# Redesigning an antibody Fv against an ArsR/SmtB family regulator

The surface this antibody covers centres on a lysine-bearing loop and the partly hydrophobic helix that follows it, with a pair of tyrosines alongside. It belongs to a metalloregulator ArsR/SmtB family transcription factor from Chloroflexota. Every structure and binding outcome here is a computational prediction, and none comes from an assay.

Target sequence: MESEQYEECLMLLKAVADESRLRMVGLMSERAYTVSEMANVFNLTEPTVSHHVSKLHAAGLLRLRMEGNQRFYSINEKRLATLKAYVNGIEKLPTRAEKAKLDTAWIEALEWSEADKKVLRDYTANGKLTQLPVKTAKFLVVLKWLLTKFEPGTHYTEKQVNAILGSAHEDFATLRRSMVDYGYMRRERGGGDYWLTPEDEKSS

Starting Fv: VH: QVQLVQSGAEVKKPGASVKVSCKASGYGSTDLLIHWVRQAPGQRLEWMGWIQIGSVGTKYSQKFQGRVTITRDTSASTAYMELSSLRSEDTAVYYCAGLNLGSEDATSLVYWGQGTLVTVSS VL: DIQMTQSPSTLSASVGDRVTITCRASQSIRDNLAWYQQKPGKAPKLLIYDASSLHSGVPSRFSGSGSGTEFTLTISSLQPDDFATYYCQQDYRYKVTFGQGTKVEIK

The predicted pose of the binder on its target:
């Protein structure tokens, strides 16, 4: 995941490398704002502000909150902290070859296709997910990996499922719901008992 | 390389069901994700759901939940879409479209079947 | 649900014209946008994926740009083969939504 970390750092830096966007980051760190409010503060047109907000939002630096018809944007503090951490250690960012060898040995040992391994390289660091893929095809590869953490034929409580998934990513509820929704795991009505869908079953 | 070949056109009466097949070839050992998409005359494309050919994974569009069943026969490399309780507004061309899982170049619907016209009339 | 809105709905143009089609998402989809060309009686054909990446075998006169909520498909010099309907499509957050289409017609 060193290549994704390096590219993520570059993407975040590019997102804030603009005078207007830097000022907007500062403003949205204080409270949530609408595009109209920011246009007034900076004496810019709403299309101009919307353009800048879209660039910051595409980089994941903003949170959007809907109140009625209005869109309120504020800083995603976790993503801003990620950027700060990258900048604080910018001279220590590992080369792709050095860090990738250490972080990806477990991936290279898998008897998986090269395409699937690439998804794992891109979305994991230190054996944990760095983010959830937003595209279905990549997300299903991540789920395939997470499913290997469960034993076929074993039943789990929801707390046990959450603990296993939580070791890989903080949003274990999304992962758990997706595994059930997509049919990779089954769950008893009432929600206390989970198990892997047996591989010999066909969807029909 | 990858080819998706669909079953032929169907004419159905309201209240009936239709099952359209989509046979995949040329995808090698990588699992294939097949989406079902329909297009009524003069209308936009409408997503119905997806299925993996080589695993149990499925997902349905909320609009079609309860009326659509998407299945597969892994040994035949074939996905199926069955739509029940047909109405005249279900008259459309039904497409299967897909991509290889994990492929960087195929993160979108690269492979398309030829389409299956389903006509629902009295 | 993420709504995709294309503009214009119909566009009249001549061979050689520069054509621009816009697609707007109701919320950020980052760069998770594809463009398709569809001719009557045919399945859609992928042109652009990830907002700006040209699919293999697609002529270089096609280009895509944008991120977040606003996206553009550009045909730099329209050819006779380019008269068709164009759709944008998003797959952010595991659901698929298409725009309503833009028909490019001979002027």
């Amino acid at each position: 995941m060193e290549s994704e970390q390096y590219e993520e750092c570059l993407m975040l830096l590019k997102a804030v490398a603009d005078e207007s966007r830097l000022r907007m980051v500062g403003l949205m760190s204080e409270r949530a704002y609408t595009v109209s409010e920011m246009a007034n503060v900076f004496n810019l047109t709403e299309p101009t502000v919307s353009h800048h907000v879209s660039k910051l939002h595409a980089a994941g630096l903003l949170r959007l909150r809907m109140e009625g018809n209005q869109r309120f944007y504020s800083i995603n503090e976790k993503r801003l902290a990620t950027l700060k951490a990258y900048v604080n250690g910018i001279e220590k960012l590992p080369t792709r070859a050095e860090k990738a060898k250490l972080d990806t040995a477990w991936i290279e040992a898998l008897e998986w296709s090269e395409a699937d391994k690439k998804v794992l390289r891109d979305y994991t660091a230190n054996g944990k997910l760095t983010q959830l893929p937003v595209k279905t095809a990549k997300f299903l590869v991540v789920l395939k990996w997470l499913l290997t953490k469960f034993e076929p034929g074993t039943h789990y409580t929801e707390k046990q499922v959450n603990a296993i998934l939580g070791s890989a990513h903080e949003d274990f509820a999304t992962l758990r719901r997706s595994m059930v929704d997509y049919g990779y795991m089954r769950r008893e009505r009432g929600g206390g008992d989970y198990w892997l869908t047996p591989e010999d079953e066909k969807s029909s | 390389q990858v080819q998706l070949v669909q079953s032929g056109a169907e004419v159905k009466k309201p209240g009936a069901s239709v099952k359209v097949s989509c046979k995949a070839s040329g995808y090698g050992s990588t699992d294939l994700l097949i989406h079902w998409v329909r297009q009524a005359p003069g209308q936009r494309l409408e997503w119905m759901g997806w299925i993996q050919i080589g695993s149990v994974g499925t997902k349905y569009s909320q609009k079609f939940q309860g009326r659509v069943t998407i299945t597969r026969d892994t040994s035949a490399s074939t996905a199926y879409m069955e739509l029940s309780s047909l109405r005249s507004e279900d008259t459309a061309v039904y497409y299967c479209a897909g991509l290889n899982l994990g492929s960087e170049d195929a993160t979108s619907l690269v492979y398309w079947g030829q389409g299956t016209l389903v006509t629902v009339s009295s | 649900d993420i709504q995709m809105t294309q503009s214009p709905s119909t566009l009249s143009a001549s061979v050689g014209d520069r054509v621009t089609i816009t697609c707007r998402a109701s919320q950020s989809i980052r760069d998770n946008l594809a463009w398709y060309q569809q001719k009557p009686g045919k399945a859609p054909k992928l042109l652009i994926y990830d907002a700006s990446s040209l699919h293999s075998g697609v002529p270089s006169r096609f280009s895509g740009s944008g991120s977040g909520t606003e996206f553009t498909l550009t045909i730099s010099s329209l050819q006779p083969d380019d008269f068709a309907t164009y759709y944008c499509q998003q797959d952010y957050r595991y659901k698929v939504t298409f725009g309503q289409g833009t028909k490019v017609e001979i002027k």

Binder residues carry a VH or VL label, and numbering runs sequentially along each chain.

At the start, target K135 forms salt bridges with VL D50 and VL D91 and a hydrogen bond with VL N32. CDR-L3 lies along target P133 and V134. VH L33, VH W50 and VH L101 together cover target T136, A137 and L140, while CDR-H2 also meets target Y182 and Y184.

## Round 1: VH T107Y

Introducing VH T107Y is predicted to raise binding to the target. The threonine in CDR-H3 rests only against target K135, whereas tyrosine also reaches A137 and K138. The larger ring probably helps by covering the alanine and the hydrocarbon stems of the lysines. VH E104 stops packing against target K118, but the variant becomes the running best.

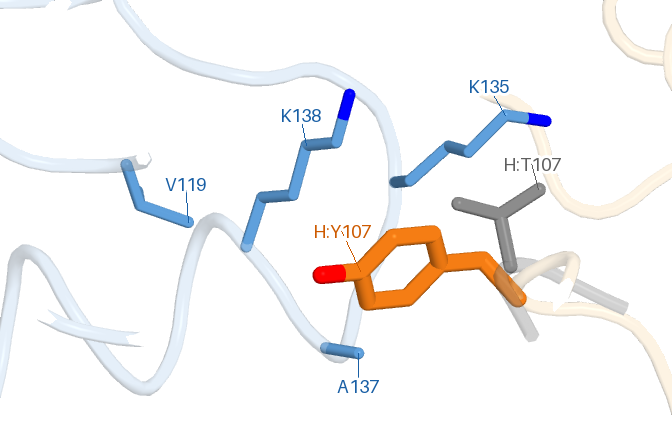
VH T107Y, with the old side chain in gray, the new one in orange, and target K135, A137 and K138 in blue. Only one of the repeated predictions is pictured each time, with dashes for its possible hydrogen bonds; only those that persist from model to model count as bonds in the text.

## Round 2: VL Y94F

Note on VL Y94F: predicted binding goes down. This CDR-L3 tyrosine hydrogen-bonds to the backbone of target P133. Phenylalanine keeps contact with target V134 and F139 and adds T136, but loses that bond and the packing against P133 and K135. The missing hydroxyl is the likely cause, and the tyrosine stays.

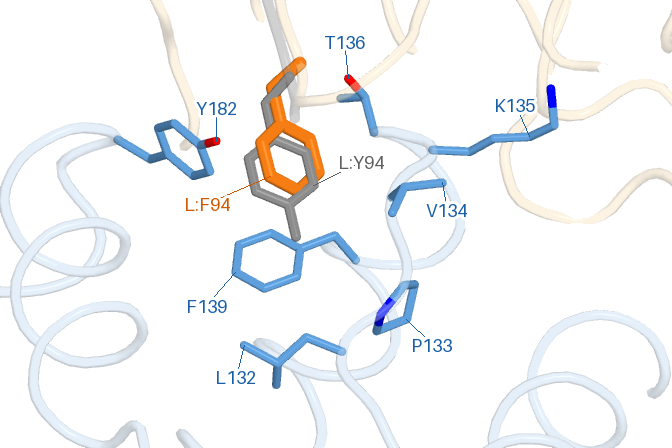
VL Y94F beside target P133, V134, K135, T136 and F139.

## Round 3: VH S55D + VL Y94R

In the modelled complex, VH S55D + VL Y94R is an affinity-enhancing change. VH S55 has no stable partner, while the aspartate lies against target K202, where its charge is plausibly welcome. VL R94 keeps the bond to the target P133 backbone and the contact with F139. It also gains a main-chain hydrogen bond with target V134, and its other packing shifts to T136. Either swap could account for the gain, and both carry forward.

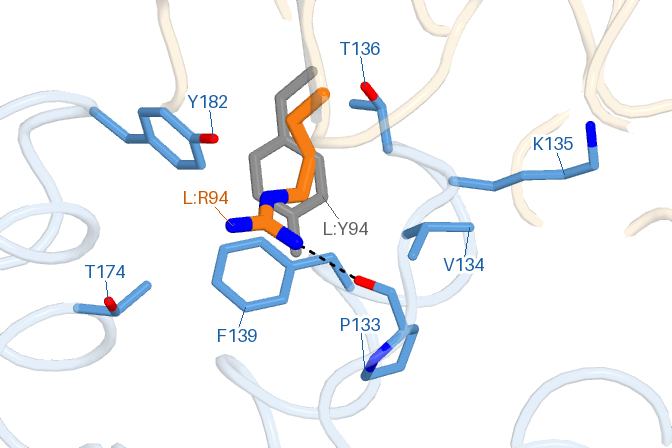
VL Y94R with target P133, V134, T136 and F139.

## Round 4: VH L101P

Against the running best, VH L101P loses on predicted affinity. Leucine sits against target A137, whereas proline only grazes A115. VH E104 also loses its contact with target A115, though VH L33 picks up target A137 and VH D31 gains a salt bridge to target K144. Proline restricts the backbone, so it may force CDR-H3 into a less suitable shape. The leucine is kept.

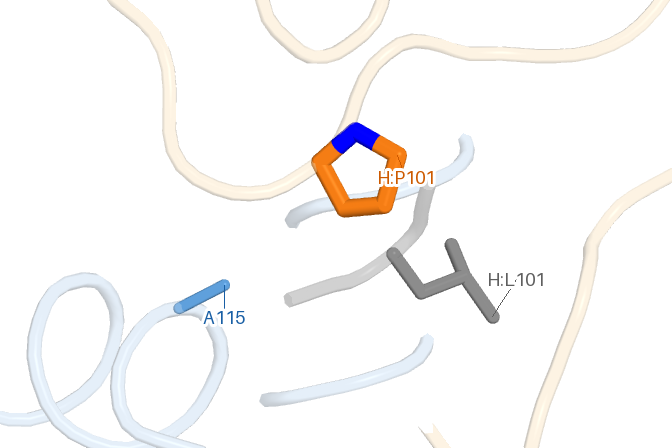
VH L101P near target A115, with the old binder laid onto the new pose.

## Round 5: VH G57K + VH Y107K

What VH G57K + VH Y107K does to predicted binding is reduce it sharply. In the running best, VH G57 brushes target Y182 and Y184, and VH Y107 covers target K135, A137 and K138. The variant cannot be placed reliably on the target, so there are no new contacts to interpret. Crowding near the target's tyrosines and repulsion from its lysines are both plausible. Neither swap is kept.

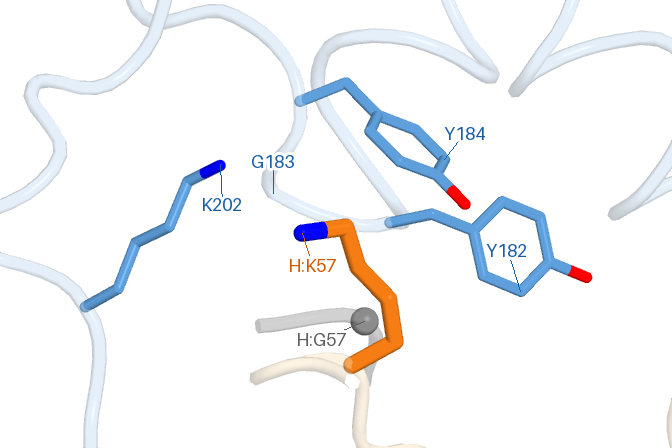
VH G57K with target Y182, G183, Y184 and K202.

## Round 6: VH Y107T + VH S108D

The binder with VH Y107T + VH S108D is expected to bind more tightly than the running best. Going back to threonine gives up the tyrosine's contacts, while VH D108 makes a hydrogen bond to target T136 that serine lacks. Target A137 trades VH L101 for VH L33 and VH L99, and VH E104 exchanges packing on target A115 for a salt bridge with target K118.

Since tyrosine beats threonine in round 1, the aspartate is the tempting explanation, particularly beside a lysine-rich stretch of the target. It is not tested alone, however, so the credit belongs to the pair, and both carry forward.

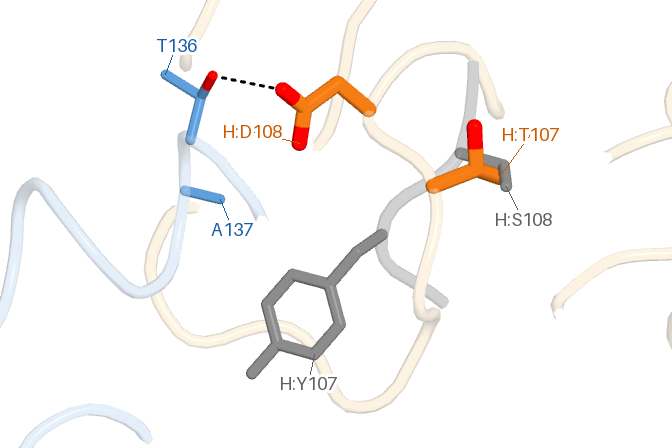
VH Y107T + VH S108D near target T136 and A137, with the old binder laid onto the new pose.

## Round 7: VL D50I

Introducing VL D50I is predicted to lower binding substantially. The CDR-L2 aspartate forms a salt bridge with target K135, and isoleucine finds no lasting contact in its place. VH L33 also lets go of target L140, and VH D55 of target K202. Removing a countercharge from an interface lysine is probably the main cost. The aspartate stays.

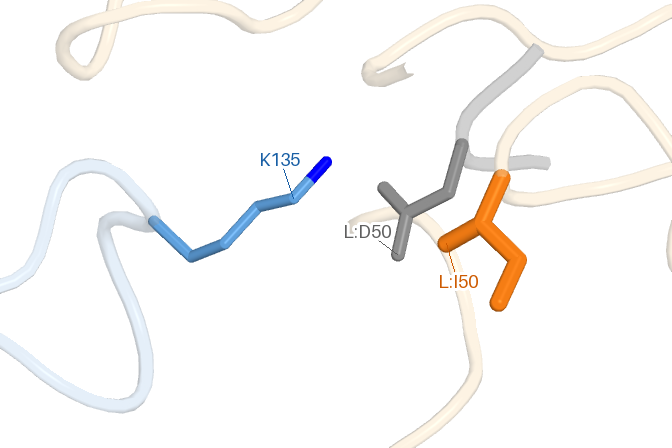
VL D50I and target K135.

## Round 8: VH L99D

Note on VH L99D: computed binding goes down a long way. Leucine rests on target A137, while aspartate makes no consistent contact. Two other CDR-H3 interactions disappear, the salt bridge from VH E104 to target K118 and the hydrogen bond from VH D108 to target T136. A carboxylate is a poor partner for alanine's methyl group and may unsettle the whole loop. The swap is dropped.

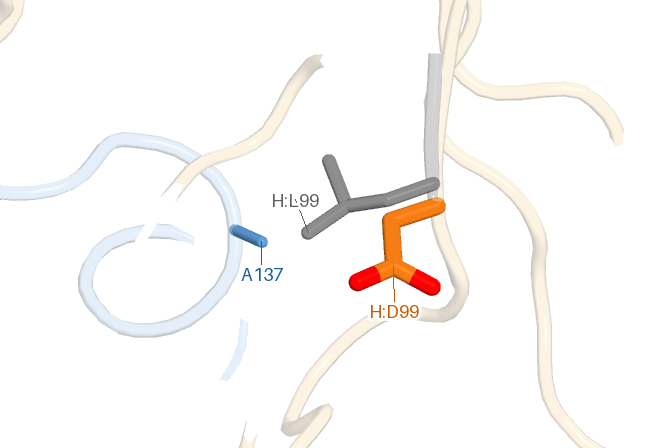
VH L99D and target A137.

## Round 9: VH L99K + VL N32H

For the modelled complex, VH L99K + VL N32H is a strongly affinity-reducing change. Lysine touches target A137 as leucine does. Histidine retains the asparagine's hydrogen bond to target K135 and adds packing against V134 and K135, so the contacts do not explain the loss. A positive charge at a nonpolar spot could be costly, but the two effects cannot be separated. The running best is unchanged.

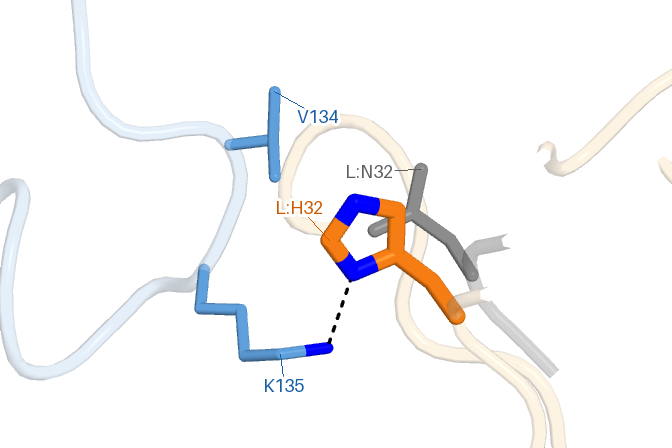
VL N32H beside target V134 and K135.

## Round 10: VH L33T + VL N32Y

Against the running best, VH L33T + VL N32Y loses heavily on predicted affinity. Beforehand, VH L33 covers target T136, A137 and L140, and VL N32 hydrogen-bonds to target K135. No trustworthy binding geometry emerges for the variant. Threonine may supply too little hydrophobic surface, or tyrosine may crowd the lysine site. Both swaps are discarded.

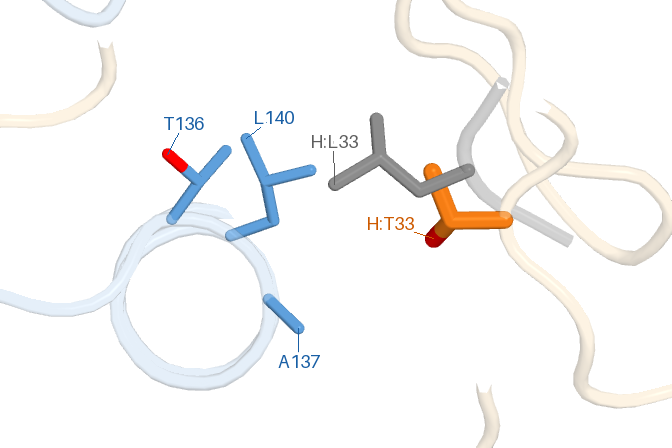
VH L33T with target T136, A137 and L140.

## Round 11: VL R94F

Relative to the running best, the predicted effect of VL R94F is to reduce binding. Arginine bonds to the backbone of target P133 and V134 and leans on F139, while phenylalanine only skims T136 and Y182. Elsewhere, gains such as a salt bridge from VH D108 to target K135 come with losses, including the contacts of VH L33 with target T136 and A137.

Phenylalanine now trails both tyrosine and arginine here, which suggests that the position needs a side chain able to donate a hydrogen bond. The arginine stays.

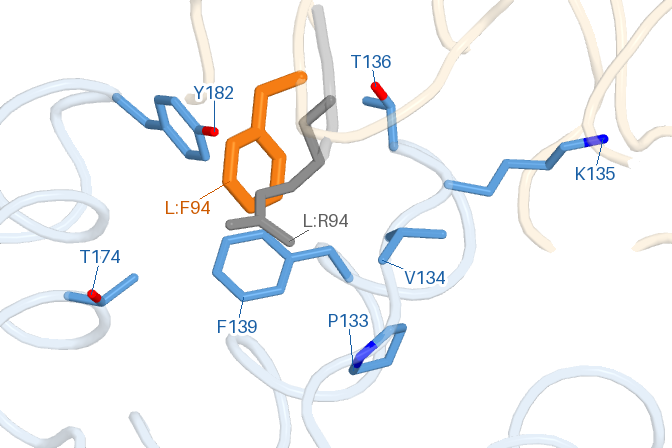
VL R94F among target P133, V134, T136, F139 and Y182.

## Round 12: VH G57A

The binder with VH G57A is expected to bind far less tightly than the running best. Glycine has only glancing contact with target Y182 and Y184, and alanine actually packs against Y184, so the contacts offer no explanation. CDR-H2 may need a backbone conformation or a close fit that only glycine allows, which would also be consistent with round 5. The glycine is retained.

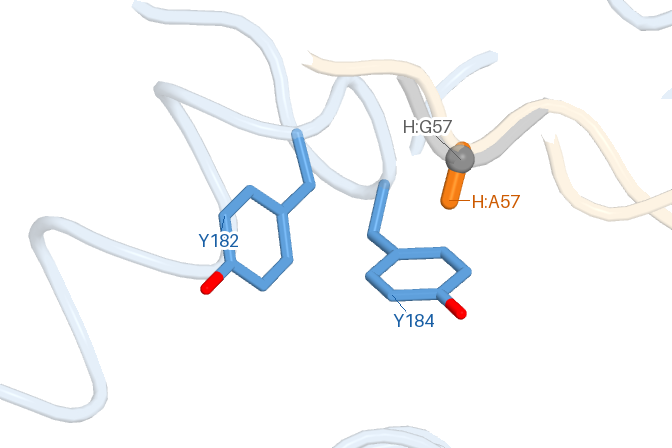
VH G57A next to target Y182 and Y184.

## Round 13: VL D91R

Introducing VL D91R is predicted to lower binding drastically. The aspartate both packs against target K135 and pairs with its charge. With arginine, the Fv has no dependable placement on the target. The likely problem is a bulky positive group next to that lysine, and the swap is dropped.

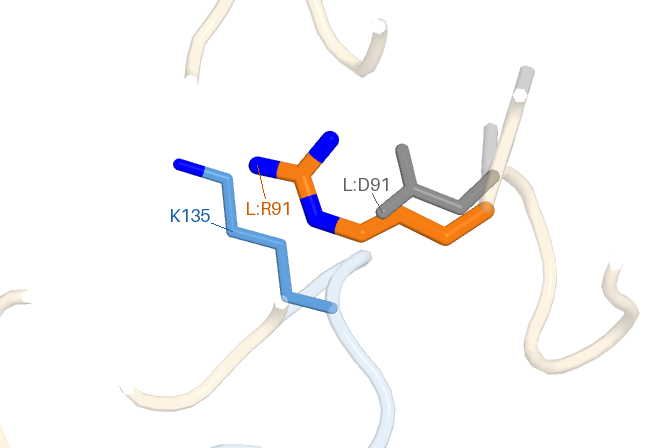
VL D91R and target K135.

## Round 14: VH D108I + VL D31M

Note on VH D108I + VL D31M: predicted binding falls steeply. Isoleucine loses the aspartate's hydrogen bond to target T136, while VL position 31 has no persistent contact before or after. VH A106 gains contact with target K135, but VH L33 leaves target A137 and VH D55 leaves target K202.

The lost hydrogen bond is a reasonable suspect, although both swaps remove negative charge from a binder facing a basic patch. Neither carries forward.

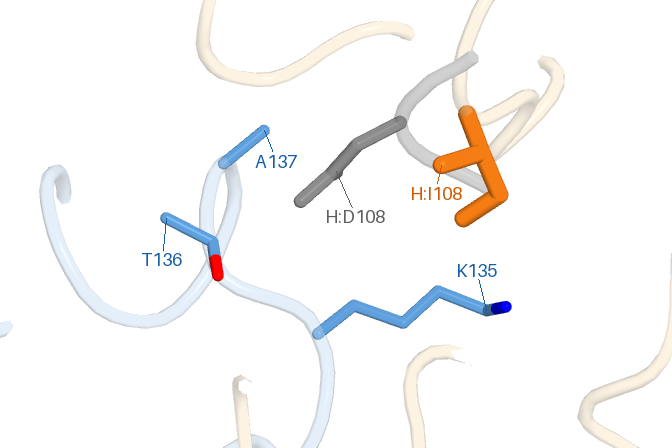
VH D108I with target K135, T136 and A137.

## Round 15: VL D91E

In complex with the target, VL D91E is computed to be an affinity-enhancing change. Glutamate still packs against target K135, but replaces the salt bridge with hydrogen bonds to the backbone and side chain of target T136. Its extra methylene probably provides the reach while keeping negative charge near the lysine.

VH T107 gains a hydrogen bond to target K135, and VH L101 takes over target A137 from VH L99. VH E104 trades its salt bridge with target K118 for contact with A115, and VH D55 loses target K202. The swap is kept.

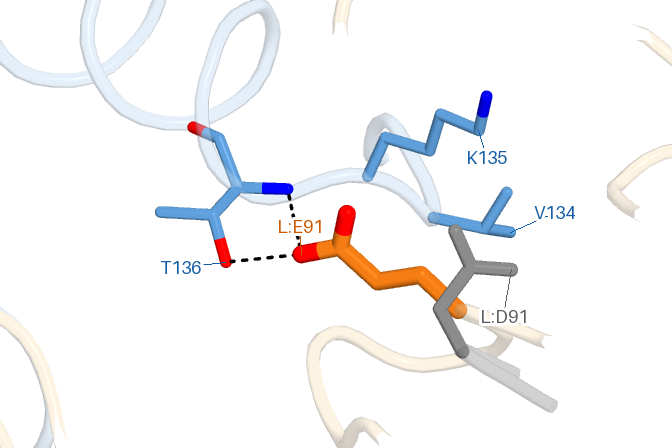
VL D91E beside target V134, K135 and T136.

## The final design: VH S55D + VH S108D + VL D91E + VL Y94R

The round 15 variant is the best overall. It is predicted to bind far better than the starting Fv, and its interface is modelled with confidence. VH position 107 ends as the original threonine.

Final Fv: VH: QVQLVQSGAEVKKPGASVKVSCKASGYGSTDLLIHWVRQAPGQRLEWMGWIQIGDVGTKYSQKFQGRVTITRDTSASTAYMELSSLRSEDTAVYYCAGLNLGSEDATDLVYWGQGTLVTVSS VL: DIQMTQSPSTLSASVGDRVTITCRASQSIRDNLAWYQQKPGKAPKLLIYDASSLHSGVPSRFSGSGSGTEFTLTISSLQPDDFATYYCQQEYRRKVTFGQGTKVEIK

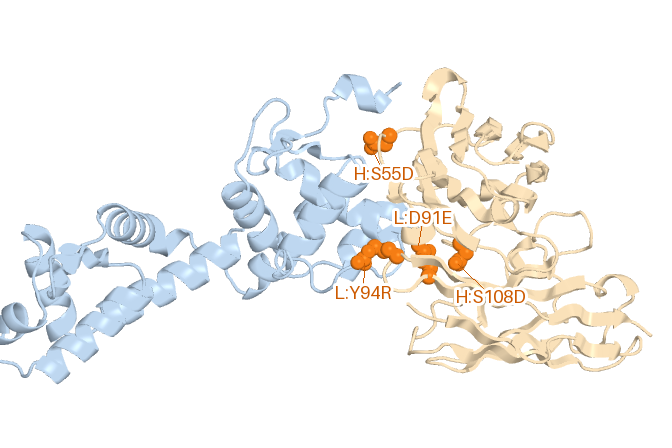
The whole final complex, with the target in pale blue, the binder in pale orange and the side chains that differ from the start as orange spheres.

## What this target wants from a binder

The predictions favor an acidic, hydrogen-bonding pocket around target K135 and T136. In the final design, VL D50 and VH D108 form salt bridges with the lysine, VH T107 and VL N32 flank it, and VL E91 bonds to the threonine. Along target P133 and V134, they favor backbone pairing with CDR-L3 and a hydrogen-bond donor such as arginine or tyrosine at VL position 94.

Over target A137 and L140, the preferred designs keep a hydrophobic cover, drawing on VH L33, VH W50, VH L101 and, in some models, VH L99. At target Y182 and Y184, they keep the hydrogen bonds from VH T58 and VH Q52, with glycine at VH position 57.

The predictions argue against replacing the pocket's acids with hydrophobic or positive residues, and against charge at VH position 99, proline at VH position 101 or phenylalanine at VL position 94. Negative charge appears useful where it has a polar partner, while the target's hydrophobic patch is better served by nonpolar side chains.